# Editing a minibinder against a KEOPS complex subunit

Our target was a KEOPS complex subunit from Caldiarchaeum subterraneum, or possibly one domain of it.

Target sequence: MPAPPANSVIKIFFEDAETAQTVYRSIKPDDKPLPKGLLVETSVEGSTITVSVDCSRGLASLLATVDDILRMAALSEKVYKTMKTTNI

Starting minibinder: SGEEFRRLIRRFRRIFERTEGEASEDRRWRRRRNARHMEKLLELMEKNPETFDKTFDIFGEVMSPEQREELKEIMEEMMELLKKKKKKKKKQ

A model of the two together, with the target as the first chain:
């Protein structure tokens, strides 16, 4: 039997909506299949990205998935900010 | 050309996804997801070549030493292509 279900909802706040949209386009799920027992949904509204992860593959799987998503979002934000600041 | 840069992106992605001895479906899925994300960032960086030097440094900050070594040649080729594009745009 799979591990008991676990859920995490993460809200990421950005300085403005343009930054949030740019990061969202980089991190949003594509149409590739997810592993059995893992669901990741991502949405953006205003300056906030919401990531919902439902996982019945064990707590370690949930935490690793969240960590990877957050790391990629931070990368995208830093790249975008660097591009925006340089193009004056 | 843009085709040449996209070929380098595909090589980058294939190497980034590759894992010797990977045992879990989770790890493979996360690596594929991260590789697609890196591909999208590289495409974004291509569209803004004036900032490539600075944005390229950021990529190095998030790579492990092993990843940096495996991808070094490809990333250097990307840098050279974008420097040529940057020069052409400035002359226009």

Every structure and binding outcome you will meet here was computed, and none was measured.

## 1. E25L and R36S

We begin in the binder's second helix, where Glu25 rested on target Pro35, while Arg36 touched target Lys32 and formed a salt bridge with Asp30. Together, E25L and R36S rendered the binder less sticky toward the target in the prediction, so the starting design remained the current lead.

Leu25 only grazed target Arg57, and Ser36 only grazed Asp30. Both edits gave up contacts, so either could have been responsible.

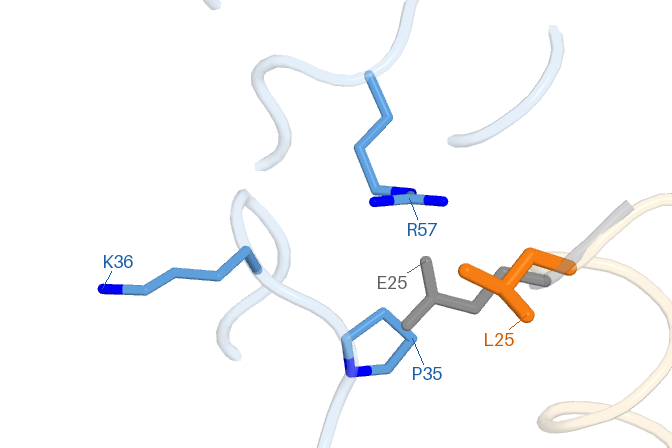
E25L near target Pro35, Lys36 and Arg57, with the old side chain gray, the new one orange and target residues blue. Throughout, dashed lines are the polar contacts of just the one model drawn; the discussion ignores those that don't recur across predictions.

## 2. N48Y

Asn48, in a binder loop, touched target Met83 and hydrogen-bonded to Asn87. For the N48Y mutant, the predicted strength of binding shrank.

Tyrosine reached both partners but lost the hydrogen bond, and binder His37 lost two of its own while gaining another. A small amide probably fitted this spot better than a ring.

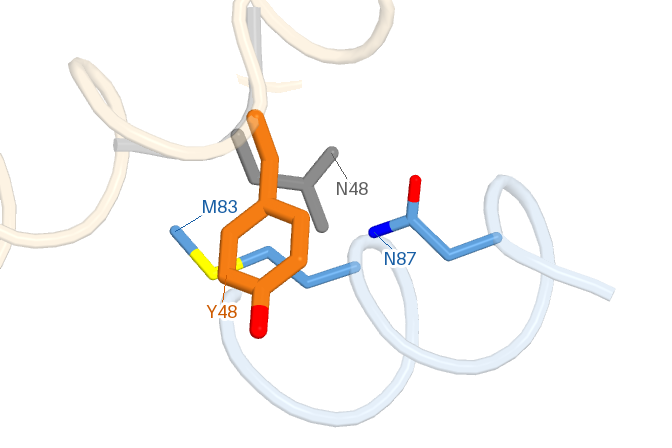
N48Y beside target Met83 and Asn87.

## 3. E50D and T51W

In the binder's third helix, Glu50 brushed target Asn87, and Thr51 lay against target Met83 and Thr86. With E50D and T51W, the modelled binder gripped the target far worse.

No reliable pose emerged, so we had no new contacts to read. Crowding by tryptophan was plausible, although the aspartate could not be excused.

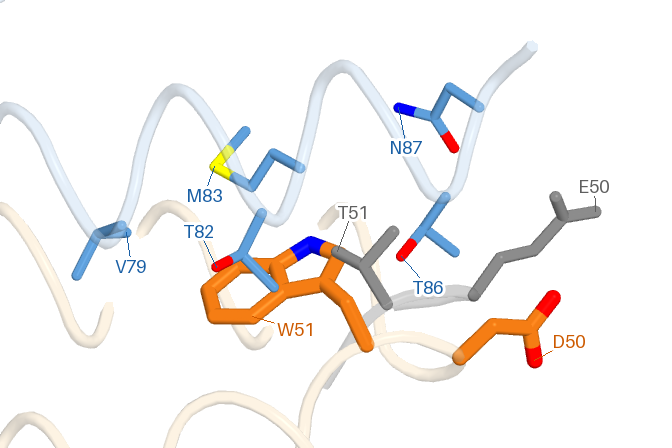
T51W and E50D near target Val79, Thr82, Met83, Thr86 and Asn87.

## 4. T51S and I58L

This mutant paired Thr51, against target Met83 and Thr86, with binder Ile58, against target Lys78, Val79 and Thr82. So here was the deal with T51S and I58L: the mutant was predicted to bind better, and it became the current lead.

Ser51 kept both partners, and Leu58 kept Lys78 and Val79. Binder Met38 and Val62 now reached target Met72, and binder Phe59 reached Leu75, though some other contacts faded. Removing two side chains that branch near the backbone may have let the helix settle differently, but neither edit earned the credit alone.

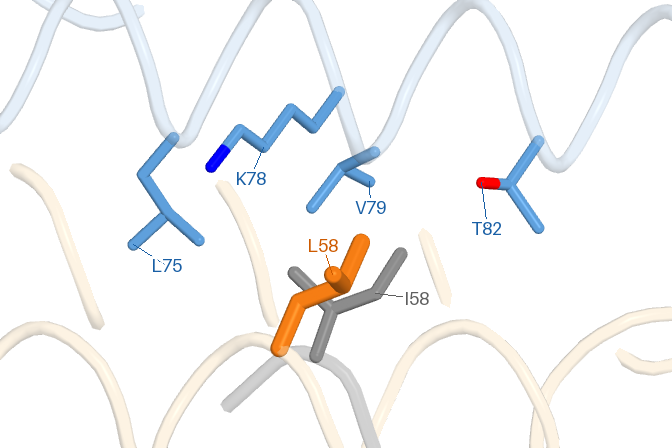
I58L among target Leu75, Lys78, Val79 and Thr82.

## 5. E50Q

Binder Glu50 sat at the fringe, just skimming target Thr86 and Asn87. In the model, E50Q left the binder about as sticky as the current lead, and it was not kept.

Glutamine skimmed the same pair, suggesting that the charge contributed little.

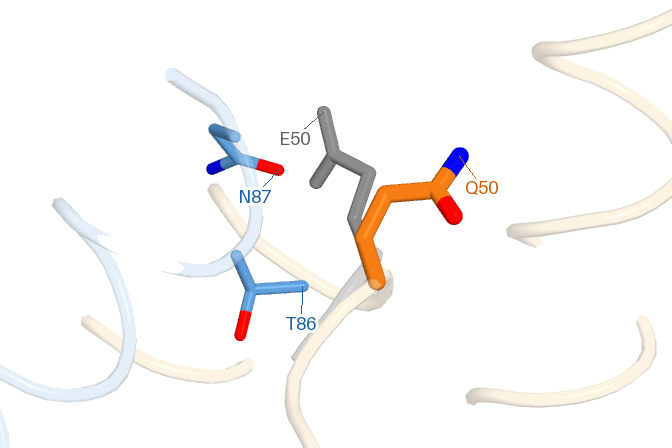
E50Q near target Thr86 and Asn87.

## 6. D26G and R32L

Back in the second helix, Asp26 made a salt bridge with target Arg57 and a hydrogen bond with Ser61, while binder Arg32 hardly met target Asp31. For the mutant carrying D26G and R32L, the computed strength of binding fell.

Gly26 lost both polar bonds, and Leu32 found no lasting partner. Glycine also tends to loosen helices, making it the likelier culprit, though it was not tested alone.

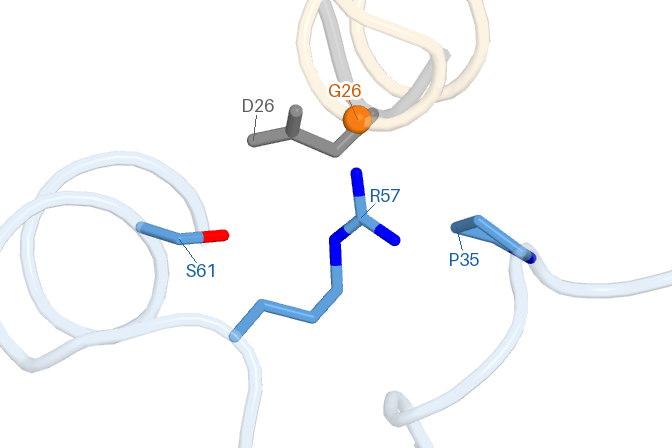
D26G near target Pro35, Arg57 and Ser61.

## 7. S51L and L58N

Binder Ser51 touched target Met83 and Thr86, and binder Leu58 leaned on target Lys78 and Val79. With S51L and L58N, the predicted grip was much poorer.

Leu51 contacted target Thr82, Met83 and Ile88, while Asn58 kept only Lys78. Extra bulk at 51, lost hydrophobic contact at 58, or both could explain the drop.

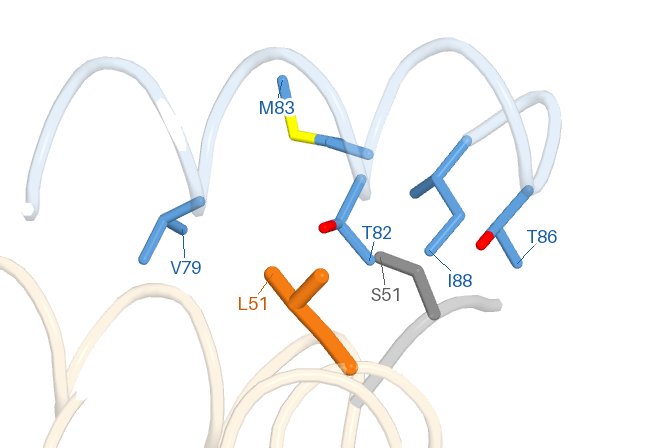
S51L near target Val79, Thr82, Met83, Thr86 and Ile88.

## 8. M45L

Met45, in the binder's second helix, had no consistent partner on the target. Here was the deal with M45L: it was expected to bind about the same, so methionine stayed.

Leucine did reach target Met83. Notice that an added contact need not bring a predicted gain.

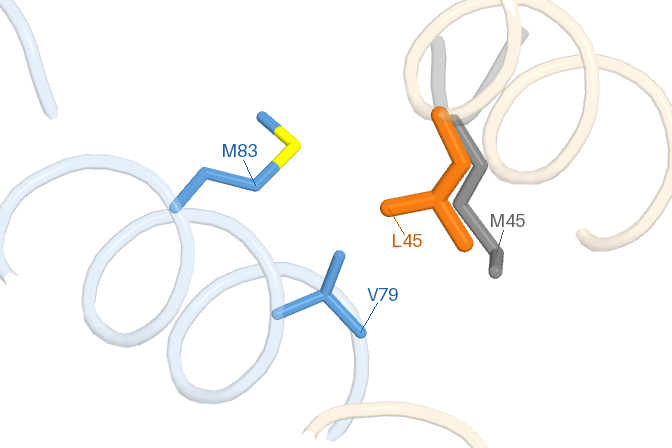
M45L near target Val79 and Met83.

## 9. R30V

Binder Arg30 lay along target Ala64 and Thr65 and formed a salt bridge with Asp68. R30V made the modelled binder less sticky toward the target.

Valine merely touched Asp68. Binder Arg27 took over the bridge and Glu20 paired with target Arg71, but binder Glu25 and Asp26 lost polar bonds. Arginine's reach and charge probably helped hold this end in position.

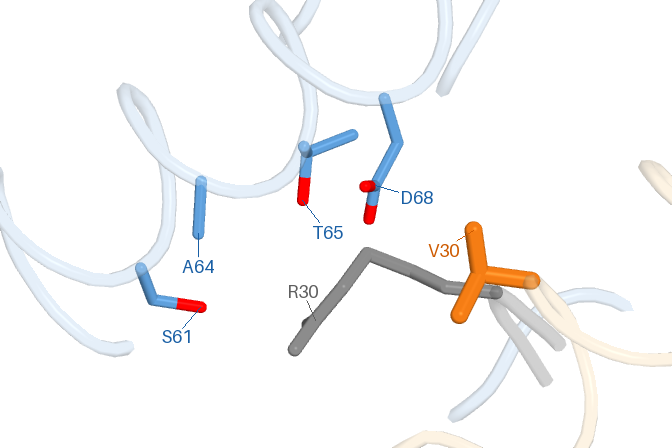
R30V near target Ser61, Ala64, Thr65 and Asp68.

## 10. E61L

Glu61, in the binder's third helix, formed a salt bridge with target Lys78. For the E61L mutant, the predicted strength of binding held about steady, and the current lead stood.

Leu61 nestled against target Leu75 and Lys78 and made a backbone hydrogen bond with Arg71. These contacts may have offset the missing bridge.

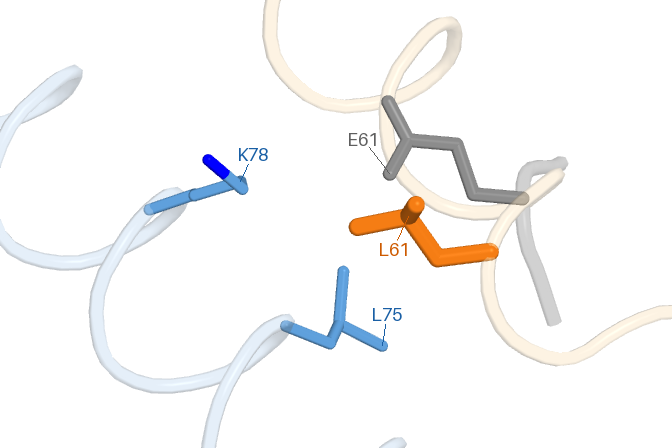
E61L beside target Leu75 and Lys78.

## 11. H37V and E50P

His37, in the binder's second helix, touched target Ser26, Ile27 and Met72 and hydrogen-bonded to the Ile27 backbone. Binder Glu50 skimmed target Thr86 and Asn87. With H37V and E50P, the binder was predicted to grip far worse.

Val37 kept all three neighbors without the hydrogen bond, and Pro50 grazed Thr86. Binder Ser51 and Thr55 lost contacts, hinting that proline had disturbed the third helix, though this mutant could not separate the edits.

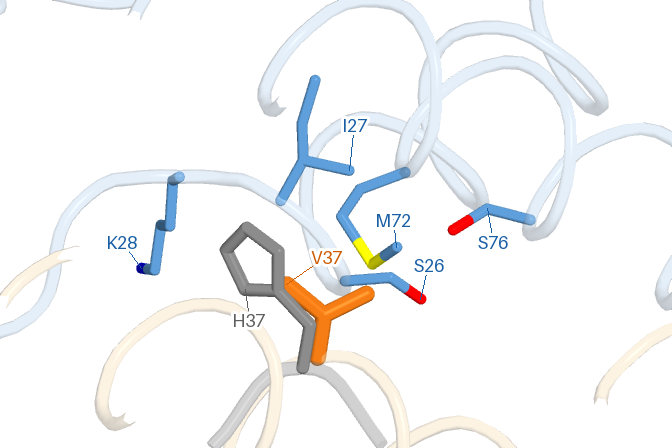
H37V near target Ser26, Ile27, Lys28, Met72 and Ser76.

## 12. R36K and H37R

Binder Arg36 formed a salt bridge with target Asp30, and His37 sat against target Ser26, Ile27 and Met72. So what was the deal with R36K and H37R? Predicted binding was far weaker.

Lys36 preserved the bridge, and Arg37 preserved the hydrogen bond to the Ile27 backbone. Nearby, however, binder Arg33 and Asn34 lost hydrogen bonds. A long, charged residue beside Met72 may have unsettled its neighbors, although the lysine could have contributed.

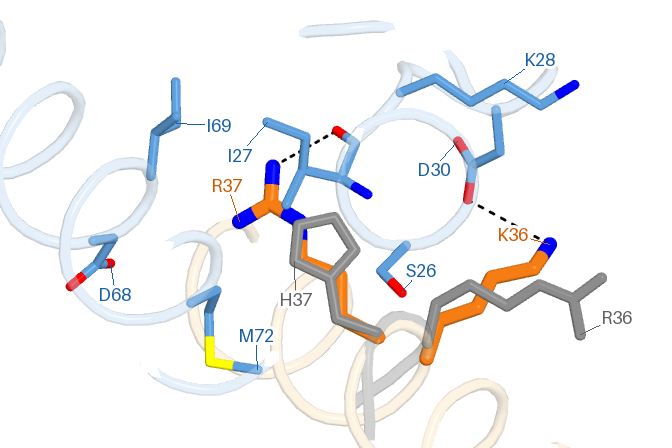
H37R and R36K near target Ser26, Ile27, Lys28, Asp30, Asp68, Ile69 and Met72.

## 13. L58E

Binder Leu58 rested on target Lys78 and Val79. L58E rendered the binder far less sticky in the computation.

The model settled on no trustworthy pose. You might expect glutamate to pair with lysine, but this position probably needed a hydrophobic side chain against Val79 and the lysine's carbon stem. That would also fit the asparagine in mutant 7.

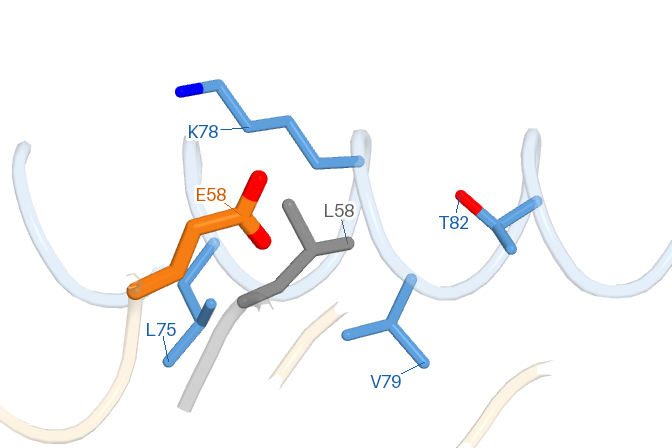
L58E among target Leu75, Lys78, Val79 and Thr82.

## 14. K40R

Lys40, in the binder's second helix, hydrogen-bonded to the backbone of target Arg25. For K40R, the expected strength of binding was essentially unchanged, and lysine stayed.

Arginine touched target Ser26 and bonded to the backbone at Ser26 and Lys28. Apparently one long, positive side chain served as well as the other.

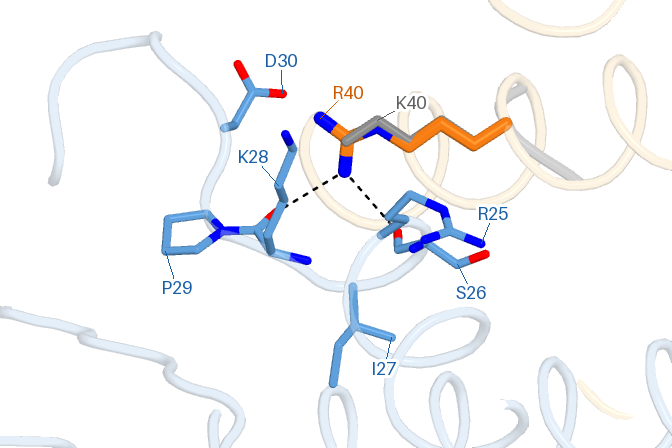
K40R beside the target stretch from Arg25 to Asp30.

## 15. H37V

We return to binder His37, with its contacts to target Ser26, Ile27 and Met72 and its bond to the Ile27 backbone. With H37V alone, the binder was predicted to grip better, and this mutant became the current lead.

Valine kept those neighbors and dropped the hydrogen bond, so the contacts alone did not explain the gain. Perhaps a compact nonpolar group was easier to bury beside Met72 than histidine or arginine. The result also pointed to E50P as the trouble in mutant 11.

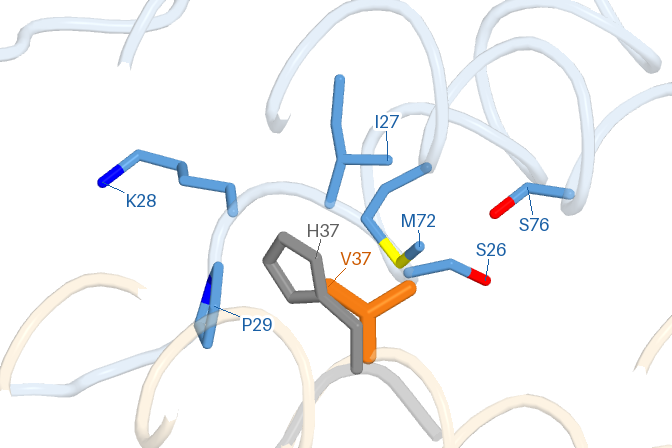
H37V near target Ser26, Ile27, Lys28, Pro29, Met72 and Ser76.

## 16. R36S

In the current lead, binder Arg36 touched target Asp30. The deal with R36S was that it was modelled to bind about the same, and it was not carried forward.

Serine made no regular contact, so the arginine seemed dispensable. That cast suspicion on E25L in mutant 1, although the surrounding design had since changed.

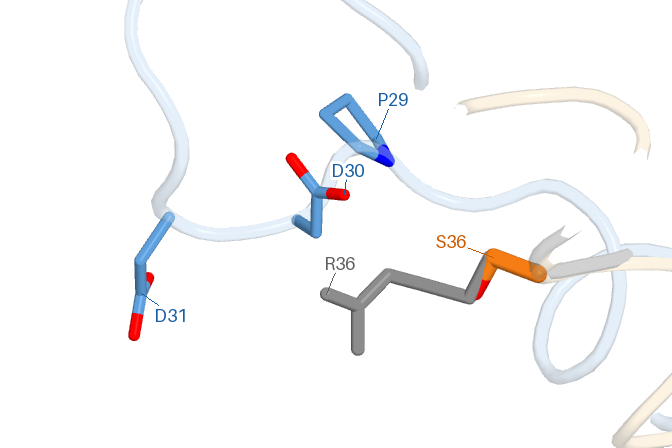
R36S near target Pro29, Asp30 and Asp31.

## 17. L41R and E61M

Leu41, in the binder's second helix, lay against target Leu75, Ser76 and Val79, while binder Glu61 paired with target Lys78. L41R and E61M left the binder much less sticky in the prediction.

Arg41 hydrogen-bonded to target Thr22 and Ser76 but lost Leu75, as did binder Met38. Met61 still touched Lys78. Since leucine had been tolerated at 61, a charge in the hydrophobic patch at 41 was the likelier cause.

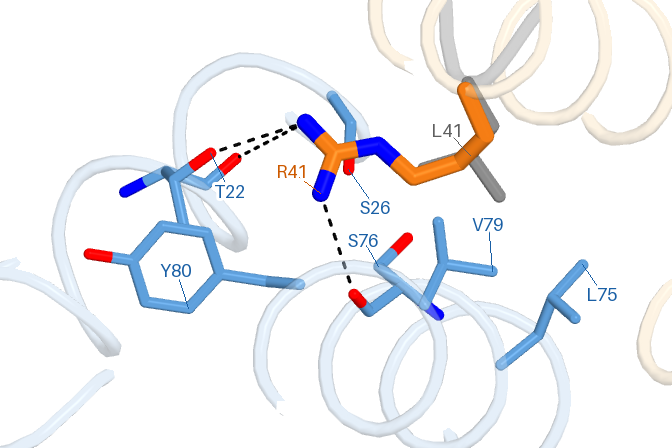
L41R near target Thr22, Ser26, Leu75, Ser76, Val79 and Tyr80.

## 18. R33V

Arg33, in the binder's second helix, hydrogen-bonded to the backbone of target Ile27. For the R33V mutant, the computed strength of binding declined.

Valine had no stable partner, and binder Met38 slipped off target Leu75. The position seemed to need arginine's length and hydrogen-bonding tip.

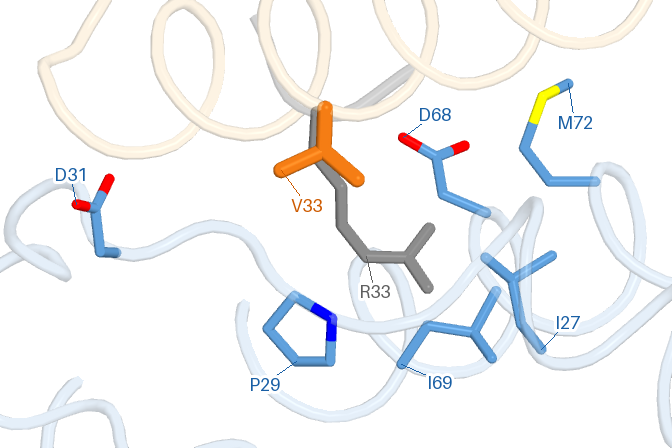
R33V near target Ile27, Pro29, Asp31, Asp68, Ile69 and Met72.

## 19. K40F and F59Y

Binder Lys40 touched target Ser26, and Phe59, in the third helix, touched target Leu75. With K40F and F59Y, the predicted grip improved, and this mutant became the current lead.

Phe40 lay against target Arg25 and Ser26, and Tyr59 met target Val79 instead of Leu75, while a few contacts elsewhere disappeared. The rings may have covered these surfaces more snugly, but their contributions were not separated.

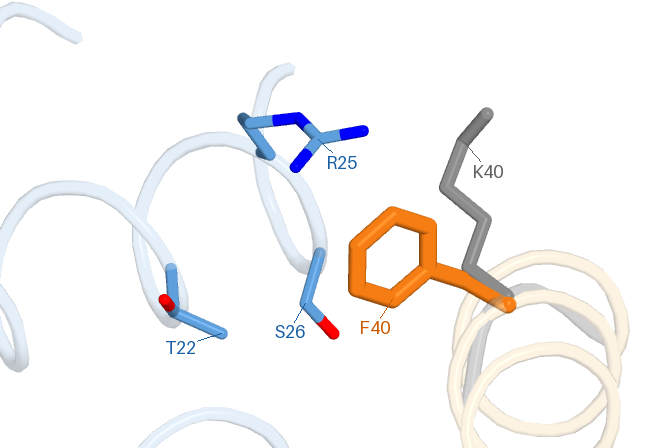
K40F near target Thr22, Arg25 and Ser26.

## What this target wants from a binder

The best design overall carried H37V, K40F, T51S, I58L and F59Y. It was predicted to bind far better than the starting design, with a confidently modelled interface.

Final minibinder: SGEEFRRLIRRFRRIFERTEGEASEDRRWRRRRNARVMEFLLELMEKNPESFDKTFDLYGEVMSPEQREELKEIMEEMMELLKKKKKKKKKQ

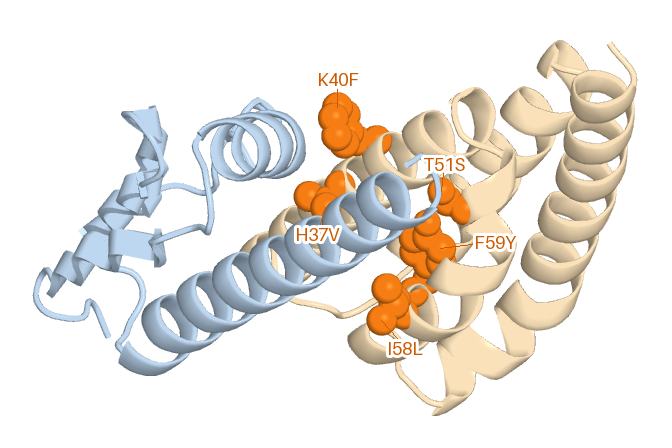
The final complex, with the target pale blue, the binder pale orange and side chains that differ from the start as orange spheres.

The predictions favored a hydrophobic center over target Met72, Leu75 and Val79, with compact Val37 and leucines at binder positions 41 and 58. Binder Met38 and Val62 also covered this patch, and Trp29 lay against target Leu34, Pro35 and Leu38, but those three were never edited. Phe40 with Tyr59, and Ser51 with Leu58, were favored as pairs.

Around that center, the predictions favored polar side chains matched to target partners: binder Asp26 to Arg57 and Ser61, Arg30 to Asp68, Arg33 to the Ile27 backbone, and Asn48 to Asn87. Binder positions 36, 45, 50 and 61 each tolerated a substitution.

They argued against a charge at 58, an aromatic ring at 48, and valine at 30 or 33. Less certainly, because the evidence came from paired edits, they disfavored arginine at 37 or 41, bulk at 51, glycine at 26 and proline at 50.